Mutating a minibinder against a Chryseobacterium metal-binding protein

The target is a metal-binding protein from Chryseobacterium: MKKLPKLGCACEKHDLIESEYRTSIVGKDLTDDRNAEVSIIQCRLCQRIWLKYTVEFENSSDLNRWFKGIIAKKEVAEMKSENAIEYLENLPWYICGGNFFGSKEVFGEGKVNLELEK

The starting binder is: NSPRDRGLSPAERERARRERARRRNEFLLAELLDKREEVRRLLAGAGGADAFKYRTMLAKADYFIRRVREKLA

A model of the two together, with the target as the first chain:
């Protein structure tokens, strides 16, 4: 099992509850019918700013996949929802996971690849 | 328009988009099946409130597996 590197702040573990973030919605990415929600979240503990990209099956919170990566504060204001996945793909690493039937999220890292057939 | 579709006719673009969507659903189905097996294992060792939770998760897994299979049909 691959461990998440650099777990200095709890926000890198994704087990944080919603109240531990400050959230701003950027919009939806409709590319290829993904209908992904794009948001900016800021950890209240360490102030780190994340770009989060979430895809839900049939708009169900019980079945989703998400990706989040660190975004520079200067780039937040110019982030558009259709640009978010390219931004994440150009990062050296990101954290990913999914919510399957209300169970604990599965975590990973690496390059974003939404054509998941690999 | 996806960048991968440059040089394709409108009909070819639509086929490419449908093929990508199909591959995404095939992967999702594999993940759902794996997760269902994990929950079945957890249920086998569970009692009380945990057993109820895992049975609820199995019902949801069965639902989503059917929905994804319908999209792949």
């Amino acid at each position: 099992m691959k461990k998440l590197p650099k777990l200095g702040c709890a926000c890198e573990k994704h087990d944080l509850i919603e109240s531990e973030y400050r959230t701003s919605i950027v919009g939806k990415d409709l590319t290829d019918d993904r209908n992904a929600e794009v948001s900016i979240i800021q950890c209240r503990l360490c102030q780190r700013i994340w770009l989060k990209y979430t895809v839900e099956f049939e708009n169900s919170s019980d079945l989703n996949r998400w990706f989040k990566g660190i975004i520079a504060k200067k780039e937040v204001a110019e982030m558009k929802s259709e640009n978010a996945i390219e931004y994440l793909e150009n990062l050296p690493w990101y954290i990913c996971g999914g919510n399957f039937f209300g169970s604990k999220e599965v975590f990973g890292e690496g390059k974003v690849n939404l054509e998941l057939e690999k | 328009n996806s960048p991968r579709d440059r040089g394709l006719s409108p009909a070819e673009r639509e086929r490419a988009r449908r093929e990508r969507a199909r591959r995404r659903n095939e992967f999702l189905l594999a993940e759902l099946l794996d997760k269902r097996e994990e929950v079945r294992r957890l249920l086998a060792g569970a009692g009380g409130a945990d057993a109820f939770k895992y049975r609820t998760m199995l019902a949801k897994a069965d639902y989503f597996i059917r929905r994804v299979r319908e999209k792949l049909a």

Every structure and every effect on binding described here is a computer prediction, not a measurement.

What happens to affinity in round one when p.Ala21Ile replaces a first-helix binder alanine that has no lasting contact with the target?

Predicted affinity rises, and this variant becomes the incumbent, the design that further mutations build on. Ile21 rests against target Asp32 and Asp33. Its longer side chain probably fills a gap, outweighing a lost salt bridge between binder Arg4 and target Glu115.

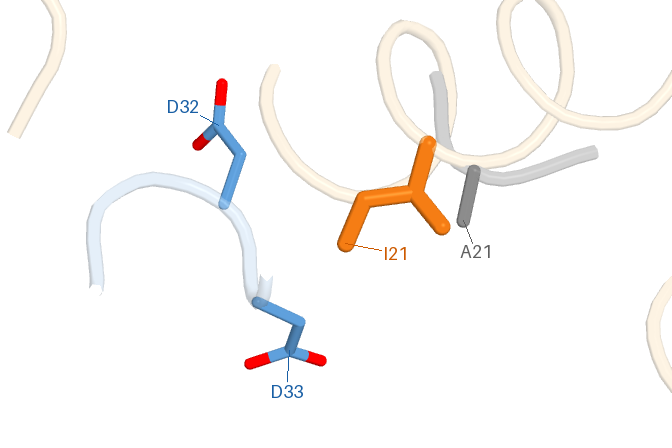
The p.Ala21Ile site beside target Asp32 and Asp33, with the old side chain gray, the new one orange and target residues blue. In every panel, a dashed line is a polar contact in that particular model; only those that persist from model to model count as bonds in the text.

In round two, how does p.Arg24Met rate, given that binder Arg24 hydrogen-bonds to the target's Asp32 backbone, touches its Glu115 and sits near its like-charged Arg34?

Very harmful, most likely, so the incumbent stays. The prediction cannot place the binder reliably. The hydrogen bond may be an anchor this version needs.

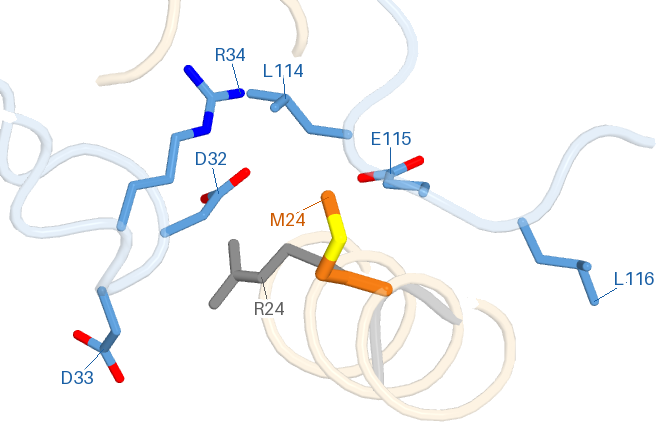
The p.Arg24Met variant laid onto the earlier pose, near target Asp32, Arg34 and Glu115.

Round three combines p.Arg24Met with p.Glu31Tyr and p.Phe64Leu. Binder Glu31 forms a salt bridge with target Arg65, while Phe64, on the second helix, touches target Phe57, Ser60, Asp62 and Leu63. Is binding up, down or flat?

Up, in the prediction, and all three mutations carry forward. The binder shifts, bringing Met24 against target Phe57, Leu114 and Glu115, and Leu64 against target Glu58, Leu63 and Phe100. Tyr31 meets target Leu63, Phe100 and Leu116 and hydrogen-bonds to the Phe100 backbone. Methionine, harmful alone, seems to fit this more hydrophobic arrangement, though no single mutation can take the credit.

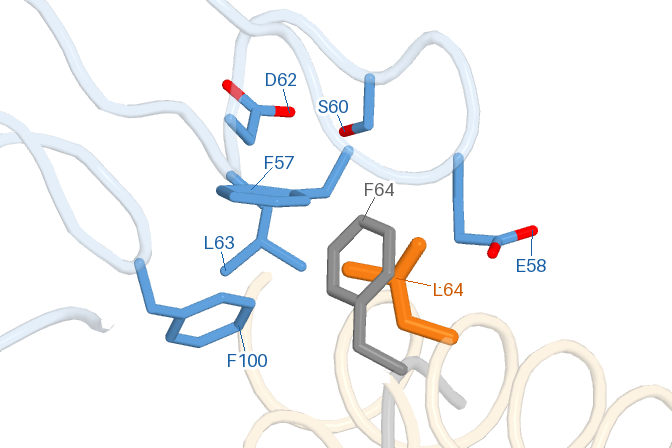
The p.Phe64Leu site with target Phe57, Glu58, Leu63 and Phe100.

What is expected in round four from p.Ile21Val, which shortens the binder side chain touching target Asp32 and Asp33?

Probably unchanged binding, and the incumbent keeps isoleucine. Val21 still reaches target Asp32, suggesting that the Asp33 contact adds little.

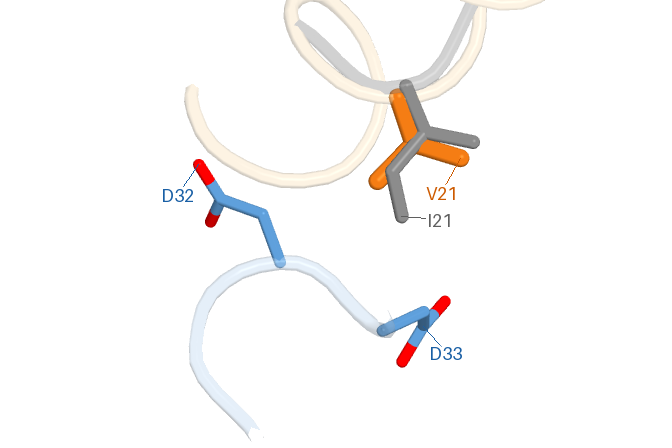
The p.Ile21Val site with target Asp32 and Asp33.

Round five brings p.Met24Ile, p.Phe27Arg and p.Lys71Asn. Binder Met24 touches target Phe57, Leu114 and Glu115, Phe27 lies against target Glu115 and Leu116, and Lys71 pairs with target Glu58. Is it true that binding changes very little?

False; modelled binding deteriorates, and the incumbent stands. Ile24 has no stable partner, Arg27 forms a salt bridge with target Glu115, and Asn71 hydrogen-bonds to target Glu58. These polar links may not repay the lost packing.

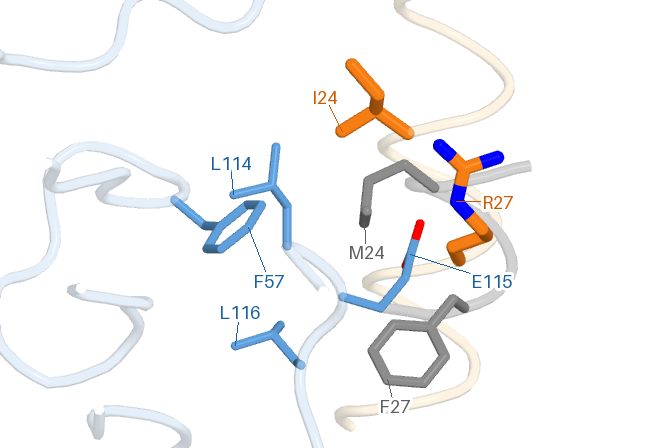
The p.Met24Ile and p.Phe27Arg sites with target Phe57, Leu114, Glu115 and Leu116.

What happens to affinity in round six when p.Tyr31Gln removes the binder ring lying among target Leu63, Phe100 and Leu116?

Predicted affinity falls sharply, so tyrosine stays. Gln31 only grazes target Leu116, and the backbone hydrogen bond is gone. This hydrophobic patch appears to need a broad ring, which flexible, polar glutamine cannot supply.

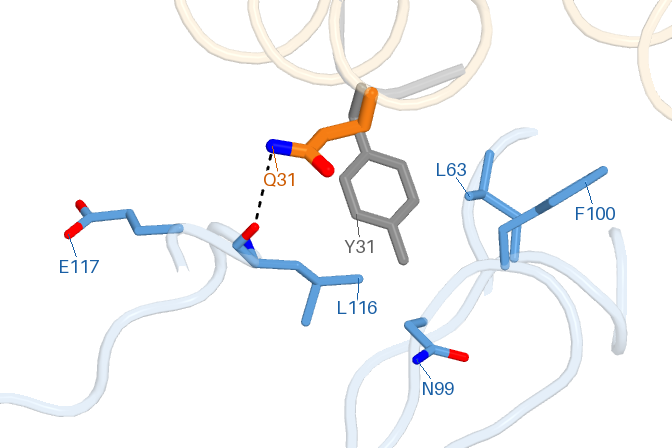
The p.Tyr31Gln site with target Leu63, Phe100 and Leu116.

How does p.Arg4Glu rate in round seven, reversing the charge of a binder loop residue near target Lys111?

Neutral, most likely, and it is not kept. Glu4 makes no persistent contact, so any repulsion it relieves is probably unimportant.

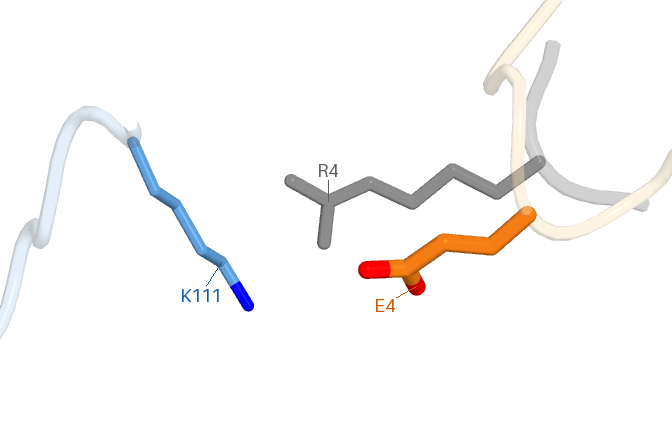
The p.Arg4Glu site with target Lys111.

In round eight, p.Ala61Phe enlarges a second-helix binder residue that touches target Phe100. Is binding up, down or flat?

Far down, by prediction, and alanine remains. Phe61 still meets target Phe100, but binder Arg67 no longer lies against target Glu58. The ring may wedge apart surfaces that alanine allows to sit close.

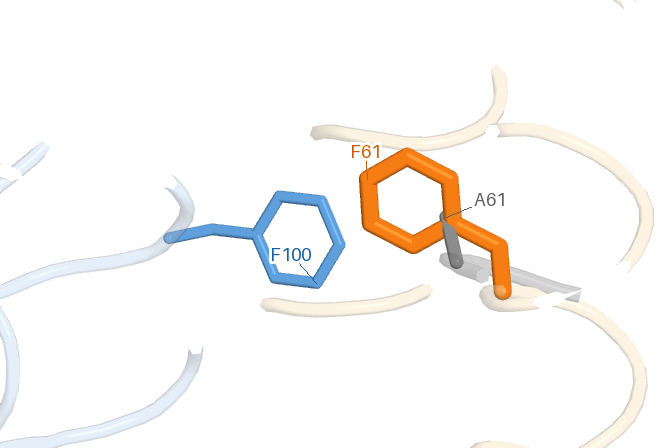
The p.Ala61Phe site with target Phe100.

What is expected in round nine from p.Phe27Ile, p.Arg67Ile and p.Lys71Arg? Binder Phe27 touches target Glu115 and Leu116, while Arg67 and Lys71 both form salt bridges with target Glu58.

Probably much diminished binding, so none is kept. Ile27 loses steady contact, Ile67 scarcely reaches target Glu58, and Arg71 keeps a salt bridge there. Binder Arg17, Arg20 and Ile21 also lose contacts with target Asp32. Weaker packing and charge pairing could both contribute.

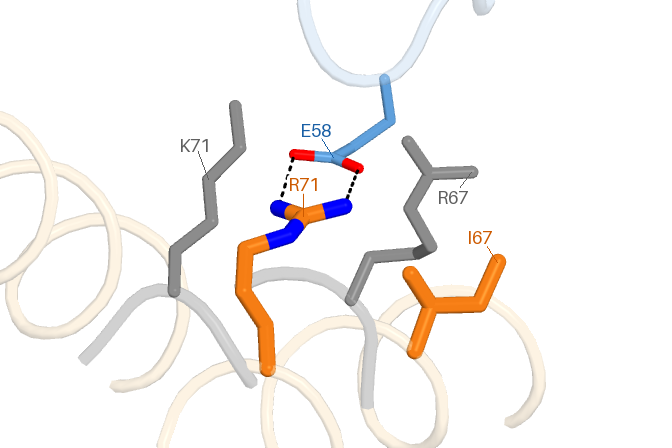
The p.Lys71Arg and p.Arg67Ile sites with target Glu58.

Round ten tries p.Met24Arg, p.Tyr31Phe and p.Met57Asn. Binder Met24 sits against target Phe57, Leu114 and Glu115, Tyr31 bonds to the target's Phe100 backbone, and Met57 spans target Phe100 and Phe101. Is it true that binding hardly changes?

False; computed binding weakens, and the incumbent holds. Arg24 regains the target's Asp32 backbone but approaches its positive Arg34. Phe31 packs widely without the hydrogen bond, and Asn57 touches only target Phe101. Any of these could be costly.

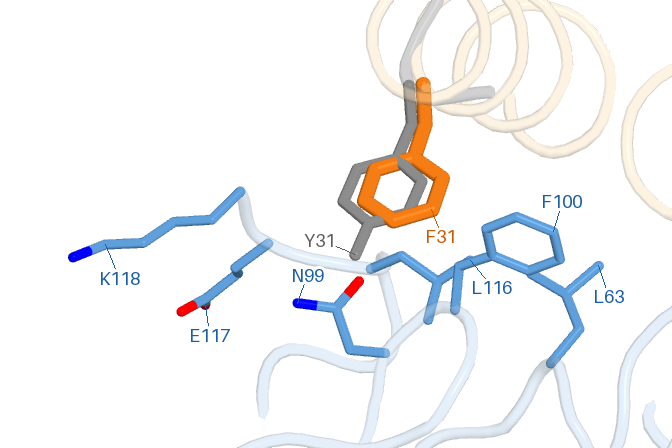
The p.Tyr31Phe site with target Leu63, Asn99, Phe100, Leu116 and Glu117.

What happens to affinity in round eleven when p.Met24Phe replaces the binder methionine among target Phe57, Leu114 and Glu115?

Predicted affinity drops steeply, and methionine is retained. Phe24 finds no steady partner, and binder Tyr31 loses target Leu63. Hydrophobicity alone seems insufficient: a rigid ring may not fit where a slender, flexible chain does.

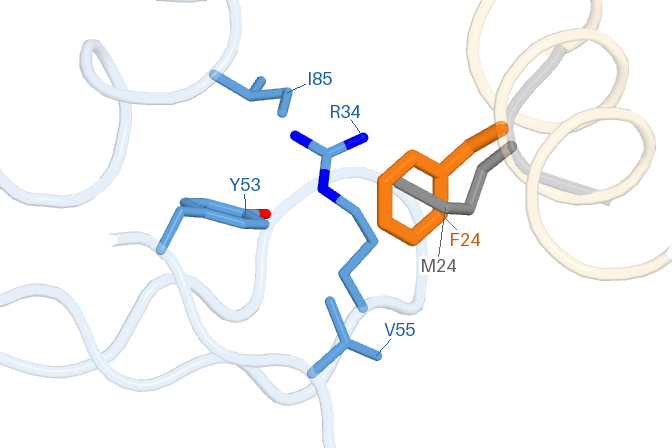
The p.Met24Phe site, with the old binder laid onto the new pose, and target Arg34, Tyr53, Val55 and Ile85.

How does p.Phe27His rate in round twelve, changing the binder ring that rests on target Glu115 and Leu116?

Beneficial, most likely, and it joins the incumbent. His27 preserves both contacts and hydrogen-bonds to the backbone of target Leu116, a residue binder Leu28 now touches too. Histidine probably helps by keeping a flat ring while satisfying a polar backbone group.

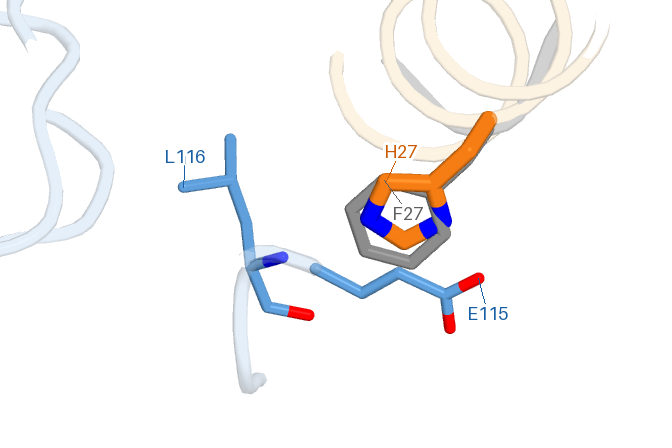
The p.Phe27His site with target Glu115 and Leu116.

Round thirteen introduces p.Met57Leu where the binder contacts target Phe100 and Phe101. Is binding up, down or flat?

Down, as modelled, so methionine stays. Leu57 reaches only target Phe101. Binder Glu38 and Val39 gain contact with that ring, but binder Lys60 loses it, along with a hydrogen bond to target Ser60. Branched leucine may lack the reach to span both rings.

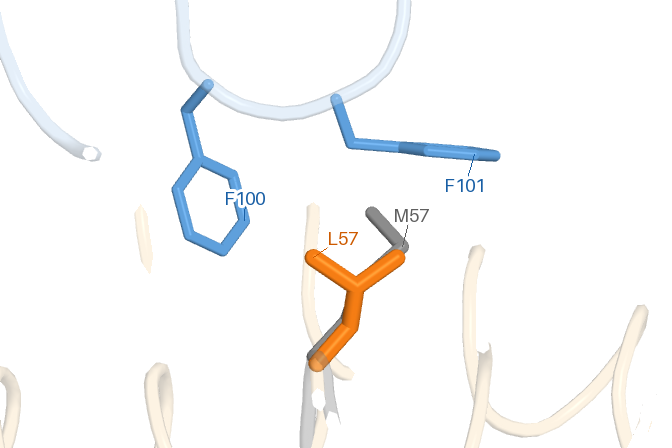
The p.Met57Leu site with target Phe100 and Phe101.

What is expected in round fourteen from p.Ile21Arg, p.Leu64Tyr and p.Lys71Arg? Binder Ile21 touches target Asp32 and Asp33, Leu64 meets target Glu58, Leu63 and Phe100, and Lys71 pairs with that same glutamate.

Probably diminished binding, leaving the incumbent in place. Tyr64 adds hydrogen bonds to target Ser60 and Asp62, and Arg71 keeps the salt bridge. However, Arg21 has no lasting contact and binder Met24 loses target Phe57, which may outweigh the gains.

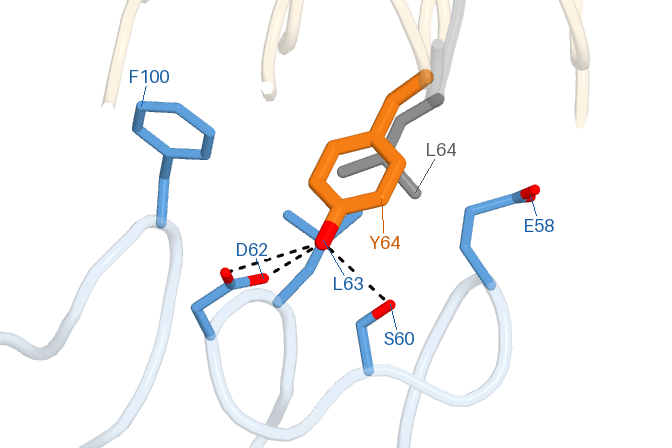
The p.Leu64Tyr site with target Glu58, Ser60, Asp62, Leu63 and Phe100.

Round fifteen tests p.Lys71Arg alone, where the binder lysine both lies against target Glu58 and pairs with its charge. Is it true that binding changes very little?

False; predicted binding deteriorates greatly, and lysine stays. Arg71 keeps the salt bridge but not the packing. Although new contacts form elsewhere, binder Arg20 and Ile21 lose their links to target Asp32, and binder Met24 loses target Phe57. Arginine's broader tip may disturb the fit well beyond its own site.

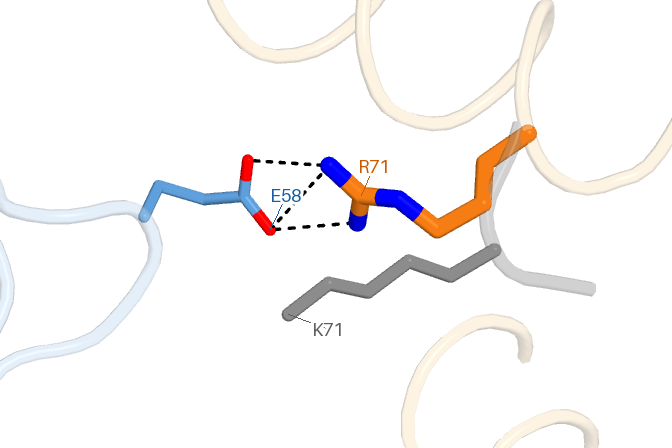
The p.Lys71Arg site with target Glu58.

What happens to affinity in round sixteen with p.Ile21Asn, p.Leu32Met and p.Leu64His? Binder Ile21 contacts target Asp32 and Asp33, while Leu32 and Leu64 share target Leu63 and Phe100.

Predicted affinity falls a long way, and the set is dropped. Met32 preserves its contacts, but Asn21 disengages and His64 loses target Phe100. Binder Met24 loses target Leu114 and Glu115, and the hydrogen bond from binder His27 disappears. Polar groups at packing positions are a plausible cause, though none is tested alone.

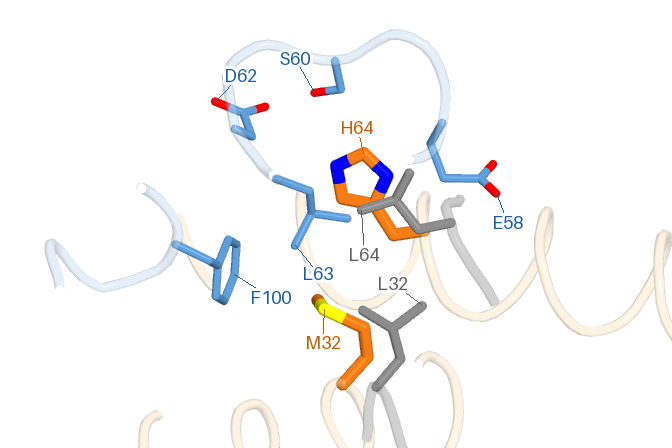
The p.Leu64His and p.Leu32Met sites with target Glu58, Leu63 and Phe100.

The best design overall is the incumbent from round twelve, carrying p.Ala21Ile, p.Arg24Met, p.Phe27His, p.Glu31Tyr and p.Phe64Leu. Its interface is confidently modelled, and it is predicted to bind far better than the start.

Its sequence is: NSPRDRGLSPAERERARRERIRRMNEHLLAYLLDKREEVRRLLAGAGGADAFKYRTMLAKADYLIRRVREKLA

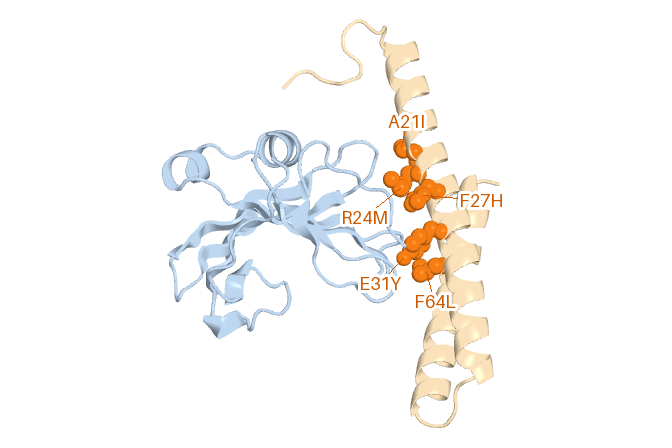
The whole final complex, with the target pale blue, the binder pale orange and side chains that differ from the start as orange spheres.

What does this target want from a binder?

The predictions favor hydrophobic cover over target Phe57, Leu63, Phe100, Phe101 and Leu116. The binder supplies it with flexible methionines at 24 and 57, leucines at 28, 32 and 64, and a small alanine at 61, though Met24 is favored only in the company of Tyr31 and Leu64. Rings that also hydrogen-bond to the target backbone suit binder positions 27 and 31, as histidine and tyrosine respectively. At the acidic edges, the predictions favor binder isoleucine or valine at 21 against target Asp32, and keeping binder Arg67 and Lys71 beside target Glu58.

They argue against phenylalanine at binder positions 24 or 61 and glutamine at 31, and against assuming that conservative swaps, such as leucine at 57 or arginine at 71, are harmless.